Student: How does a binder grip a site where greasy helical side chains lie beside a loop and exposed polar backbone? The target is a STAS/SEC14 domain-containing protein from Flavobacteriaceae, and the binder is a nanobody, numbered sequentially rather than by an antibody scheme.

Target: MIHSVYNEELKILETQFKDDVSMHDIVGYLKSFQEKTSYPRQLRTMVDARDATFSFSYKALKSFNKVKTESLKCYTIVVSAVVINSPATAAISTLYGAIARNKKYKYKVFSTHEAAVSWLEGFEFLDE

Starting binder: EVQLVESGGGLVQAGGSLRLSCVASGILLEDHIMAWYRQPPGNERDWVATIIADLTAYADSVKGRFTVSRDNAKNTLYLQMNSLEPEDTATYYCWDFGTRIWGQGTLVTVSS

Backbone model:
Amino acid sequence: MIHSVYNEELKILETQFKDDVSMHDIVGYLKSFQEKTSYPRQLRTMVDARDATFSFSYKALKSFNKVKTESLKCYTIVVSAVVINSPATAAISTLYGAIARNKKYKYKVFSTHEAAVSWLEGFEFLDE
Amino acid sequence: EVQLVESGGGLVQAGGSLRLSCVASGILLEDHIMAWYRQPPGNERDWVATIIADLTAYADSVKGRFTVSRDNAKNTLYLQMNSLEPEDTATYYCWDFGTRIWGQGTLVTVSS
Repeated sequence: MIHSVYNEELKILETQFKDDVSMHDIVGYLKSFQEKTSYPRQLRTMVDARDATFSFSYKALKSFNKVKTESLKCYTIVVSAVVINSPATAAISTLYGAIARNKKYKYKVFSTHEAAVSWLEGFEFLDE
Repeated sequence: EVQLVESGGGLVQAGGSLRLSCVASGILLEDHIMAWYRQPPGNERDWVATIIADLTAYADSVKGRFTVSRDNAKNTLYLQMNSLEPEDTATYYCWDFGTRIWGQGTLVTVSS
């Protein structure tokens, strides 16, 4: 399950991945994200994946990159903090970041919600 | 009918080396995210290493000593373990992230 709420107080799009999350679920989320016109074009987002279980192949992950790139086309920059409390899942997320580099997408993995929020609040959008 | 079969475990002196193998059937390892885990006696399974394509990541406790690799022609995952310590004693498991299937494990015992 994937659920998103824009937090107006923090100016952060908060997304939770919970329970079994398939590649199909993530693709559906990215398509809805692409179509959202009310989000800031310089977007701070937090993805909490601590309660999620993933099951997809590397082959599926490669095709996912095209969908991810398309989802970002109407944004200037998206800064994403991902909260993961498992070393194994954190390693997969970090390695994926190295495979799926994108100029419009800044990405960092955290083990706690507090660290993720602190990093997002301190992030400075330098280039337009 | 995905199967993962580990081998290469055994008894080794501290400071020694072993190479573990994991032969896969029912999947092509090059298309999958593969990992090694270990379960010390009386403890939970701990993550050891992950390989995606040609990229690898390691638990802090094994960095610099262990190397994960894959031979696509043999559809086999390897774990090269060097500078072994008694705390490396565990049953080692091969794991496929996509199917969530475990091998049956291979026991490594490191004597001091």

Tutor: It needs to cover the nonpolar surface while leaving backbone groups with hydrogen-bond partners. All the structures and binding changes we discuss come from computation, not measurement.

Student: Binder Phe97, in CDR3, rests against target Phe54, Ser55, Phe56 and Ile92. What's the binding verdict on Phe97Trp?

Tutor: Unfavorable: weaker predicted binding than the start. No reliable pose emerges, but the larger ring may not fit between loop and helix.

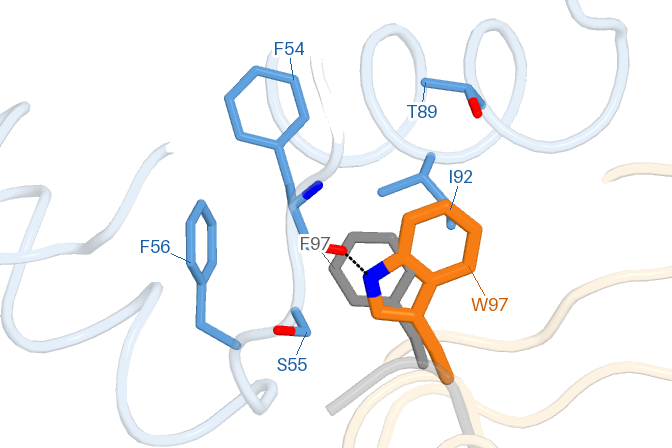
Phe97Trp near target Phe54, Phe56 and Ile92, with the old side chain gray, the new one orange and target residues blue. Each close-up shows one of several predicted models, with close polar atoms joined by dashes; some don't hold up in repeat predictions, and the text doesn't count them.

Student: In CDR1, Asp31 makes backbone-to-backbone hydrogen bonds with target Tyr58 and Lys59, and leans on Lys59. Is Asp31His likely to reinforce the interaction?

Tutor: No, it is likely left as is. Histidine keeps only the Tyr58 bond, and binder Ile33 loses target Phe56. That surviving bond may be the important one.

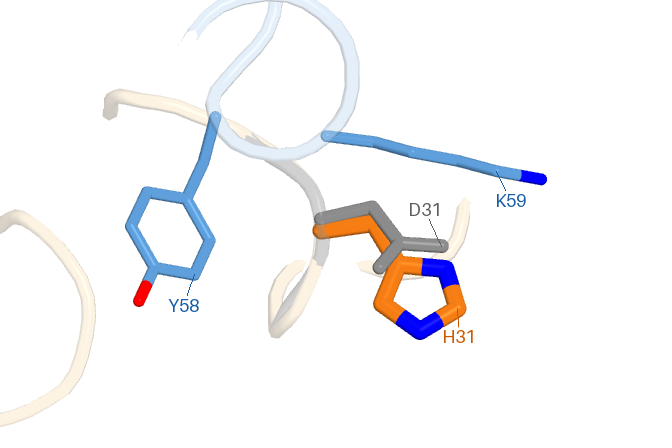
Asp31His beside target Tyr58 and Lys59.

Student: Ala53 in CDR2 touches target Tyr58, while Gly98 in CDR3 grazes target Ser55, Phe56 and Ser57. Would Ala53Gln with Gly98Gln make the binder better?

Tutor: Probably not; it looks worse. Without a trustworthy pose, I can't tell which glutamine is responsible.

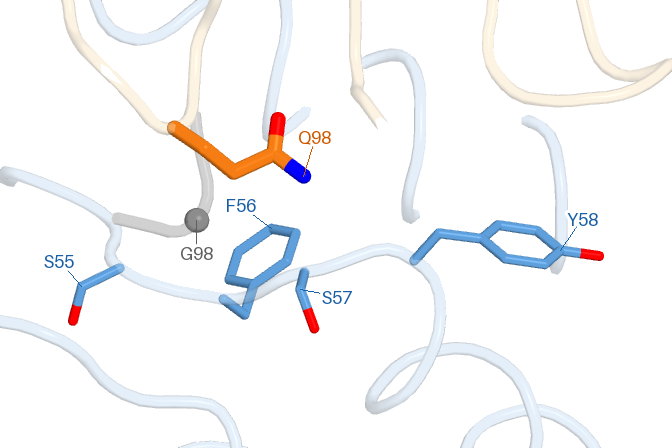
Gly98Gln beside target Ser55, Phe56 and Ser57.

Student: Ile33 in CDR1 sits against target Phe56, Tyr58 and Ile92. What's the verdict on Ile33Val?

Tutor: Unfavorable: binding is predicted to weaken, and the binder's placement is uncertain. Valine is one carbon smaller and may underfill this hydrophobic space.

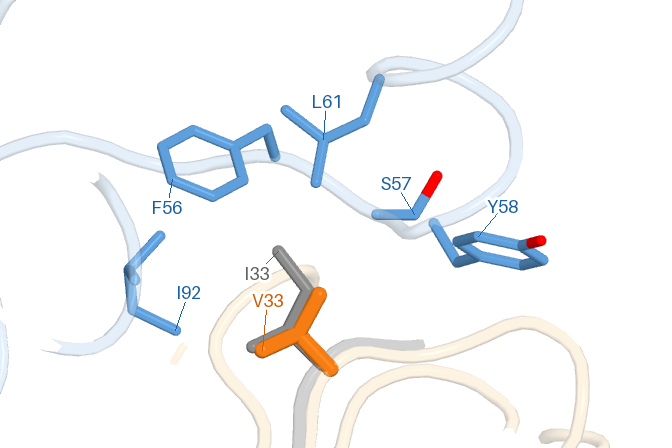
Ile33Val among target Phe56, Tyr58 and Ile92.

Student: Ala57 in CDR2 meets target Leu95. Is Ala57Met likely to strengthen the interaction?

Tutor: No, it likely undermines it. There is no dependable structure, though methionine may simply need more room than this spot offers.

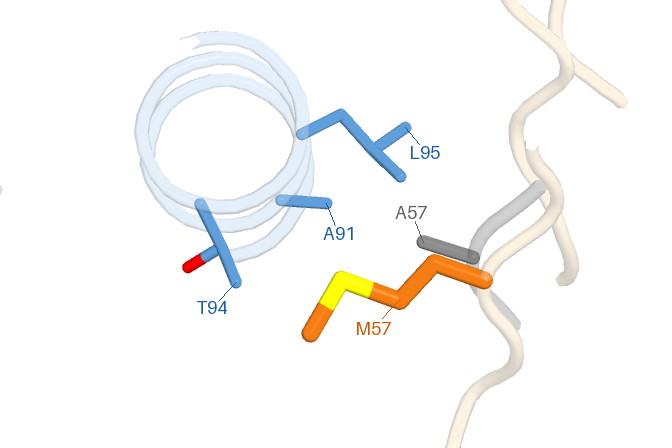
Ala57Met near target Ala91, Thr94 and Leu95.

Student: Binder Gly98 only brushes target Ser55, Phe56 and Ser57. Would Gly98Arg improve the binder?

Tutor: Probably, yes, and this mutant becomes the running best. Arginine lies against target Phe56 and Ser57, so its long side chain plausibly covers loop surface that glycine leaves bare.

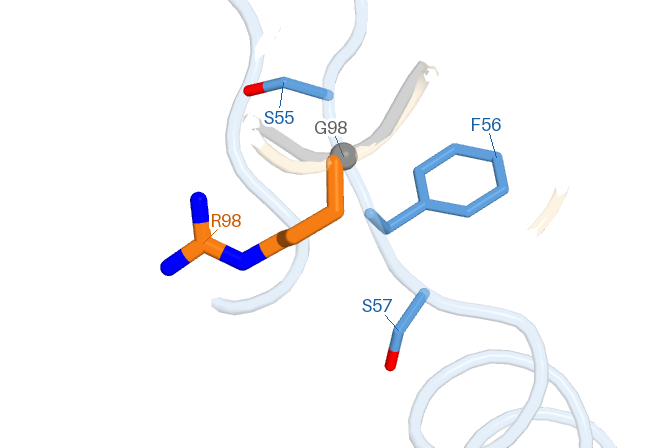
Gly98Arg beside target Ser55, Phe56 and Ser57.

Student: His32 in CDR1 hardly reaches target Tyr58, while Ile52 in CDR2 contacts target Tyr58, Ile92 and Leu95. What's the verdict on His32Glu with Ile52Met?

Tutor: Very favorable: much stronger predicted binding, so both join the running best. Met52 keeps target Tyr58 and Leu95 and trades Ile92 for Leu61, while Glu32 just skims target Ser57 and Tyr58. Flexible methionine may fit the hydrophobic patch better, although this pair doesn't separate the two contributions.

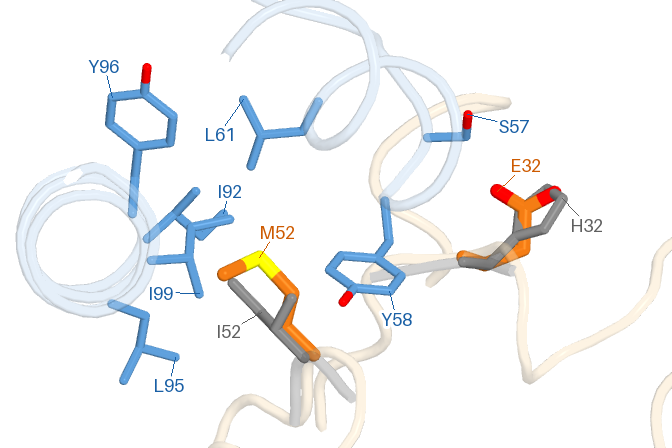
Ile52Met and His32Glu with target Ser57, Tyr58, Leu61 and Leu95.

Student: In CDR2, Thr50 grazes target Ile92 and Leu95, and Ala53 touches target Tyr58. Are Thr50Leu and Ala53Gly likely to reinforce the interaction?

Tutor: Yes, it is likely reinforced, and both are carried forward. Leu50 settles against target Ala88 and Ile92, while Gly53 nearly lets go of target Tyr58. Leucine may suit this nonpolar surface better than threonine, but glycine could contribute too.

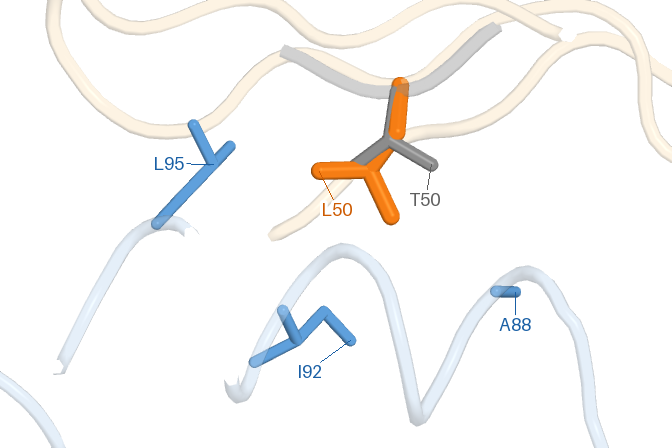
Thr50Leu near target Ala88, Ile92 and Leu95.

Student: Binder Met52 now contacts target Tyr58, Leu61 and Leu95, and binder Phe97 still spans target Phe54 to Phe56 and Ile92. Would Met52Ile with Phe97Gln be an improvement?

Tutor: Probably not; it looks worse than the running best. Ile52 swaps target Leu61 for Ile92, Gln97 hydrogen-bonds to the backbone of target Phe54, and binder Leu50 gains target Ala91. Those gains apparently don't repay the lost aromatic and methionine packing.

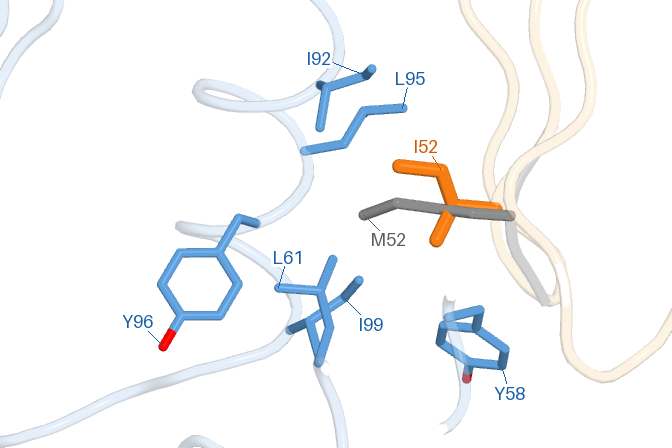
Met52Ile among target Tyr58, Leu61, Ile92 and Leu95.

Student: Binder Asp31 still bonds to the backbone of target Tyr58 and Lys59. How does binding fare with Asp31Tyr?

Tutor: No real change is predicted, so aspartate stays. Tyrosine keeps both bonds and the Lys59 packing, though binder Leu50 loses target Ala88. This position seems to work mainly through its backbone.

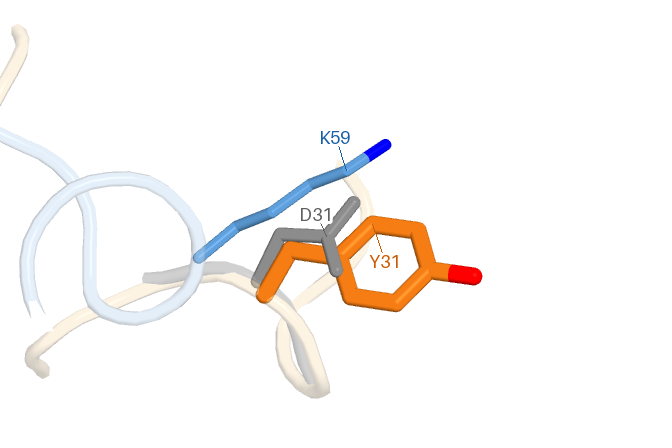
Asp31Tyr beside target Lys59.

Student: Binder Ile33 now touches target Phe56, Ser57, Tyr58 and Ile92, and binder Leu50 touches target Ala88 and Ile92. Is Ile33Met with Leu50Phe likely to reinforce binding?

Tutor: No, it is likely undermined severely. Met33 retains only target Phe56 and Tyr58, Phe50 shifts to target Ile92 and Leu95, and binder Phe97 loses target Phe56. The new shapes may disrupt the close fit around target Ile92.

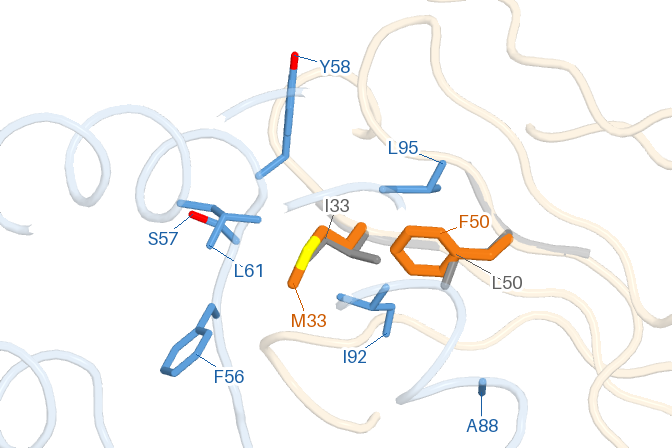
Ile33Met and Leu50Phe with target Phe56, Tyr58, Ile92 and Leu95.

Student: Back at binder Asp31, with its bonds to target Tyr58 and Lys59, would Asp31Pro make the binder better?

Tutor: Probably not; it looks far worse. Proline touches target Tyr58 but makes neither bond, and binder Ile33 loses target Ser57. Proline lacks a backbone NH and restricts loop shape, which could explain why it fares so differently from histidine and tyrosine.

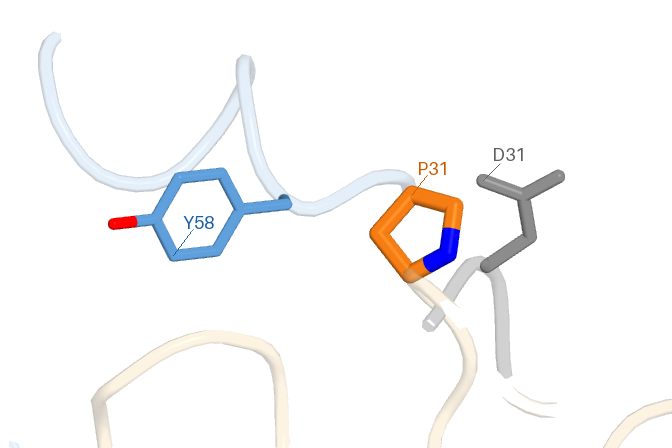
Asp31Pro beside target Tyr58, with the old binder laid onto the new pose.

Student: Binder Glu32 skims target Ser57 and Tyr58, while binder Leu50 rests on target Ala88 and Ile92. What's the verdict on Glu32Ile with Leu50Met?

Tutor: Unfavorable: much weaker predicted binding. Ile32 grazes target Tyr58, Met50 keeps leucine's partners and adds target Ala91, and binder Asp31 loses its bond to target Lys59. Asp31His loses that bond without apparent cost, so the contacts don't explain a drop this large.

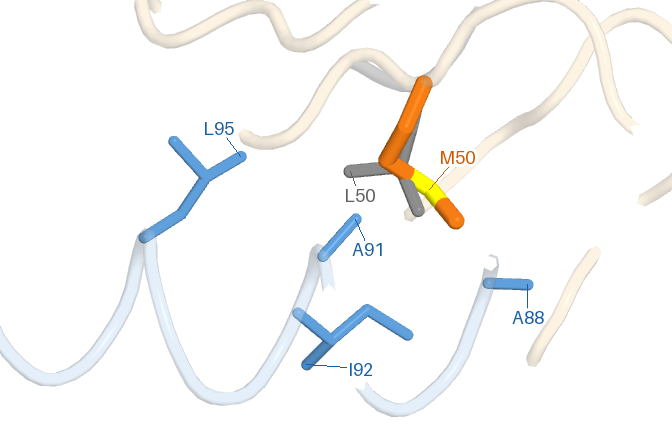
Leu50Met near target Ala88, Ala91 and Ile92.

Student: Binder Leu50 and Phe97 share target Ile92, with the first also on Ala88 and the second on the target's loop. Is Leu50Pro with Phe97Tyr likely to strengthen the interaction?

Tutor: No, it likely weakens it greatly, and no convincing pose emerges. Proline might distort the binder's strand, or tyrosine's hydroxyl might be buried without a partner.

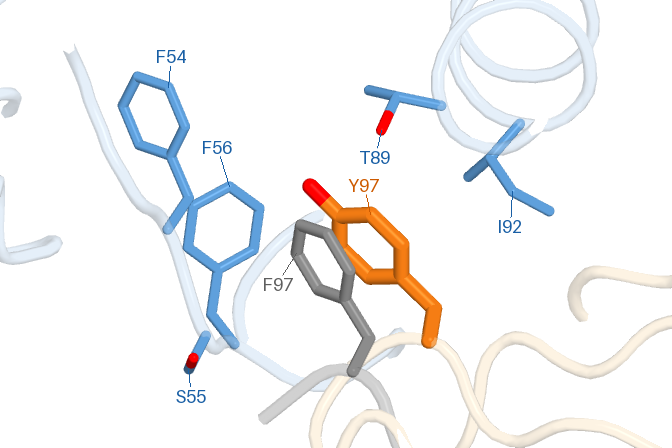
Phe97Tyr near target Phe54, Phe56 and Ile92.

Student: Leu55 in CDR2 lies against target Leu95 and Ile99. Would Leu55Ala improve the binder?

Tutor: Probably not; it looks unchanged, so leucine stays. Alanine keeps target Leu95 and loses Ile99, suggesting that the latter contact adds little.

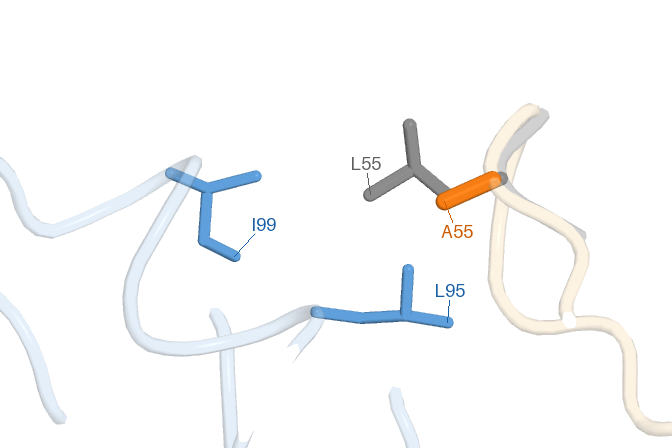
Leu55Ala beside target Leu95 and Ile99.

Student: In CDR3, Arg98 now covers target Ser55, Phe56 and Ser57, and Arg100 touches target Thr53. What's the verdict on Arg98Lys with Arg100Asn?

Tutor: Unfavorable: far weaker computed binding, with no settled pose. Lysine preserves the charge at 98, so arginine's broad, flat tip may matter there, or the loss may come from position 100.

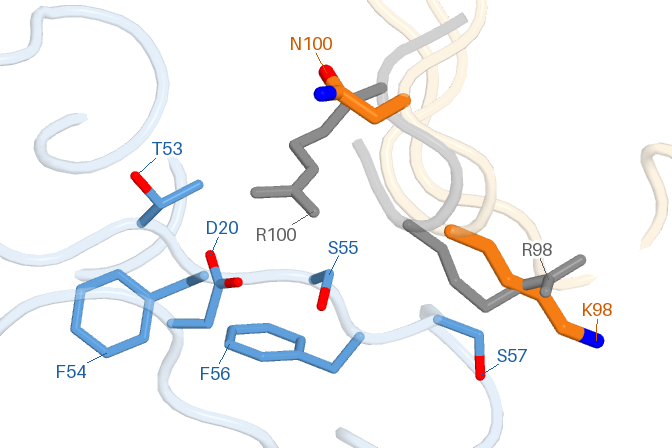
Arg98Lys and Arg100Asn near target Thr53 to Ser57, with the mutant laid onto the earlier design's pose.

Student: With those same arginines on the target's loop, is Arg98Lys with Arg100Gly likely to reinforce the interaction?

Tutor: No, it is likely undermined badly, again without a reliable structure. Both mutants introduce Lys98 and remove Arg100, so either change could be responsible.

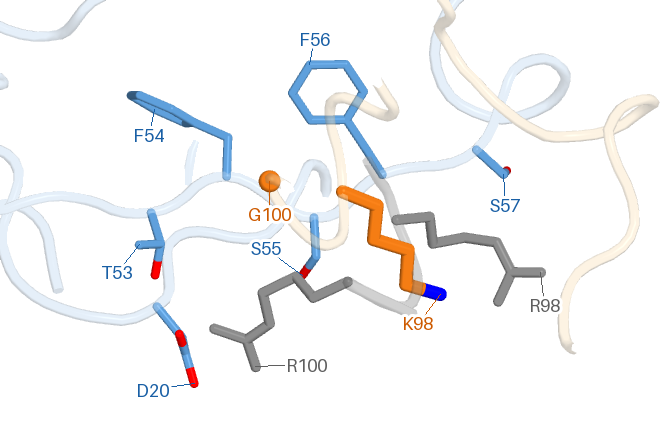
Arg98Lys and Arg100Gly near target Asp20 and Thr53 to Ser57.

Student: Binder Ile33 nestles against target Phe56 to Tyr58 and Ile92, while binder Gly53 scarcely meets target Tyr58. Would Ile33Met with Gly53Pro make the binder better?

Tutor: Probably not; it looks far worse, and its contacts can't be placed with confidence. Both mutants containing Met33 fare poorly, which casts suspicion on it, but proline could also strain CDR2.

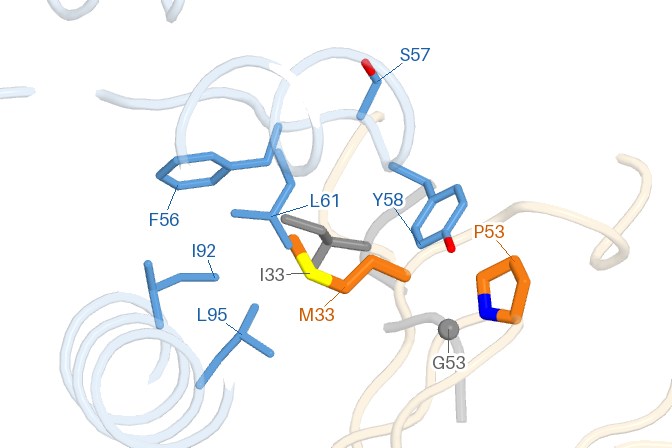
Ile33Met and Gly53Pro with target Phe56, Tyr58 and Ile92.

Student: Which design comes out best overall?

Tutor: The one carrying His32Glu, Thr50Leu, Ile52Met, Ala53Gly and Gly98Arg. It is predicted to bind far better than the start, with a confidently modelled interface.

Final binder: EVQLVESGGGLVQAGGSLRLSCVASGILLEDEIMAWYRQPPGNERDWVALIMGDLTAYADSVKGRFTVSRDNAKNTLYLQMNSLEPEDTATYYCWDFRTRIWGQGTLVTVSS

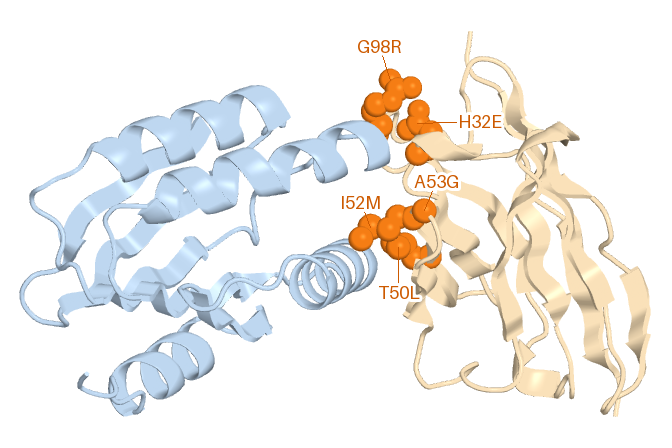
The final complex, with the target pale blue, the binder pale orange and side chains that differ from the start as orange spheres.

Student: So what does this target want from a binder?

Tutor: The predictions favor closely fitted hydrophobic side chains. Binder Ile33, Leu50 and Phe97 surround target Ile92, binder Met52 reaches target Tyr58, Leu61 and Leu95, and the binder's framework Trp47 covers target Pro87, Ala88 and Ala91. Along the target's loop, they favor binder Phe97 and Arg98, with Arg100 retained. Binder position 31 tolerates different side chains provided its backbone can still bond to target Tyr58, and position 55 can be small.

They disfavor proline at binder position 31, a smaller valine at 33, and the extra bulk of methionine at 57 or tryptophan at 97. Replacing Leu50 or the two CDR3 arginines also looks risky, though that evidence comes only from paired mutations.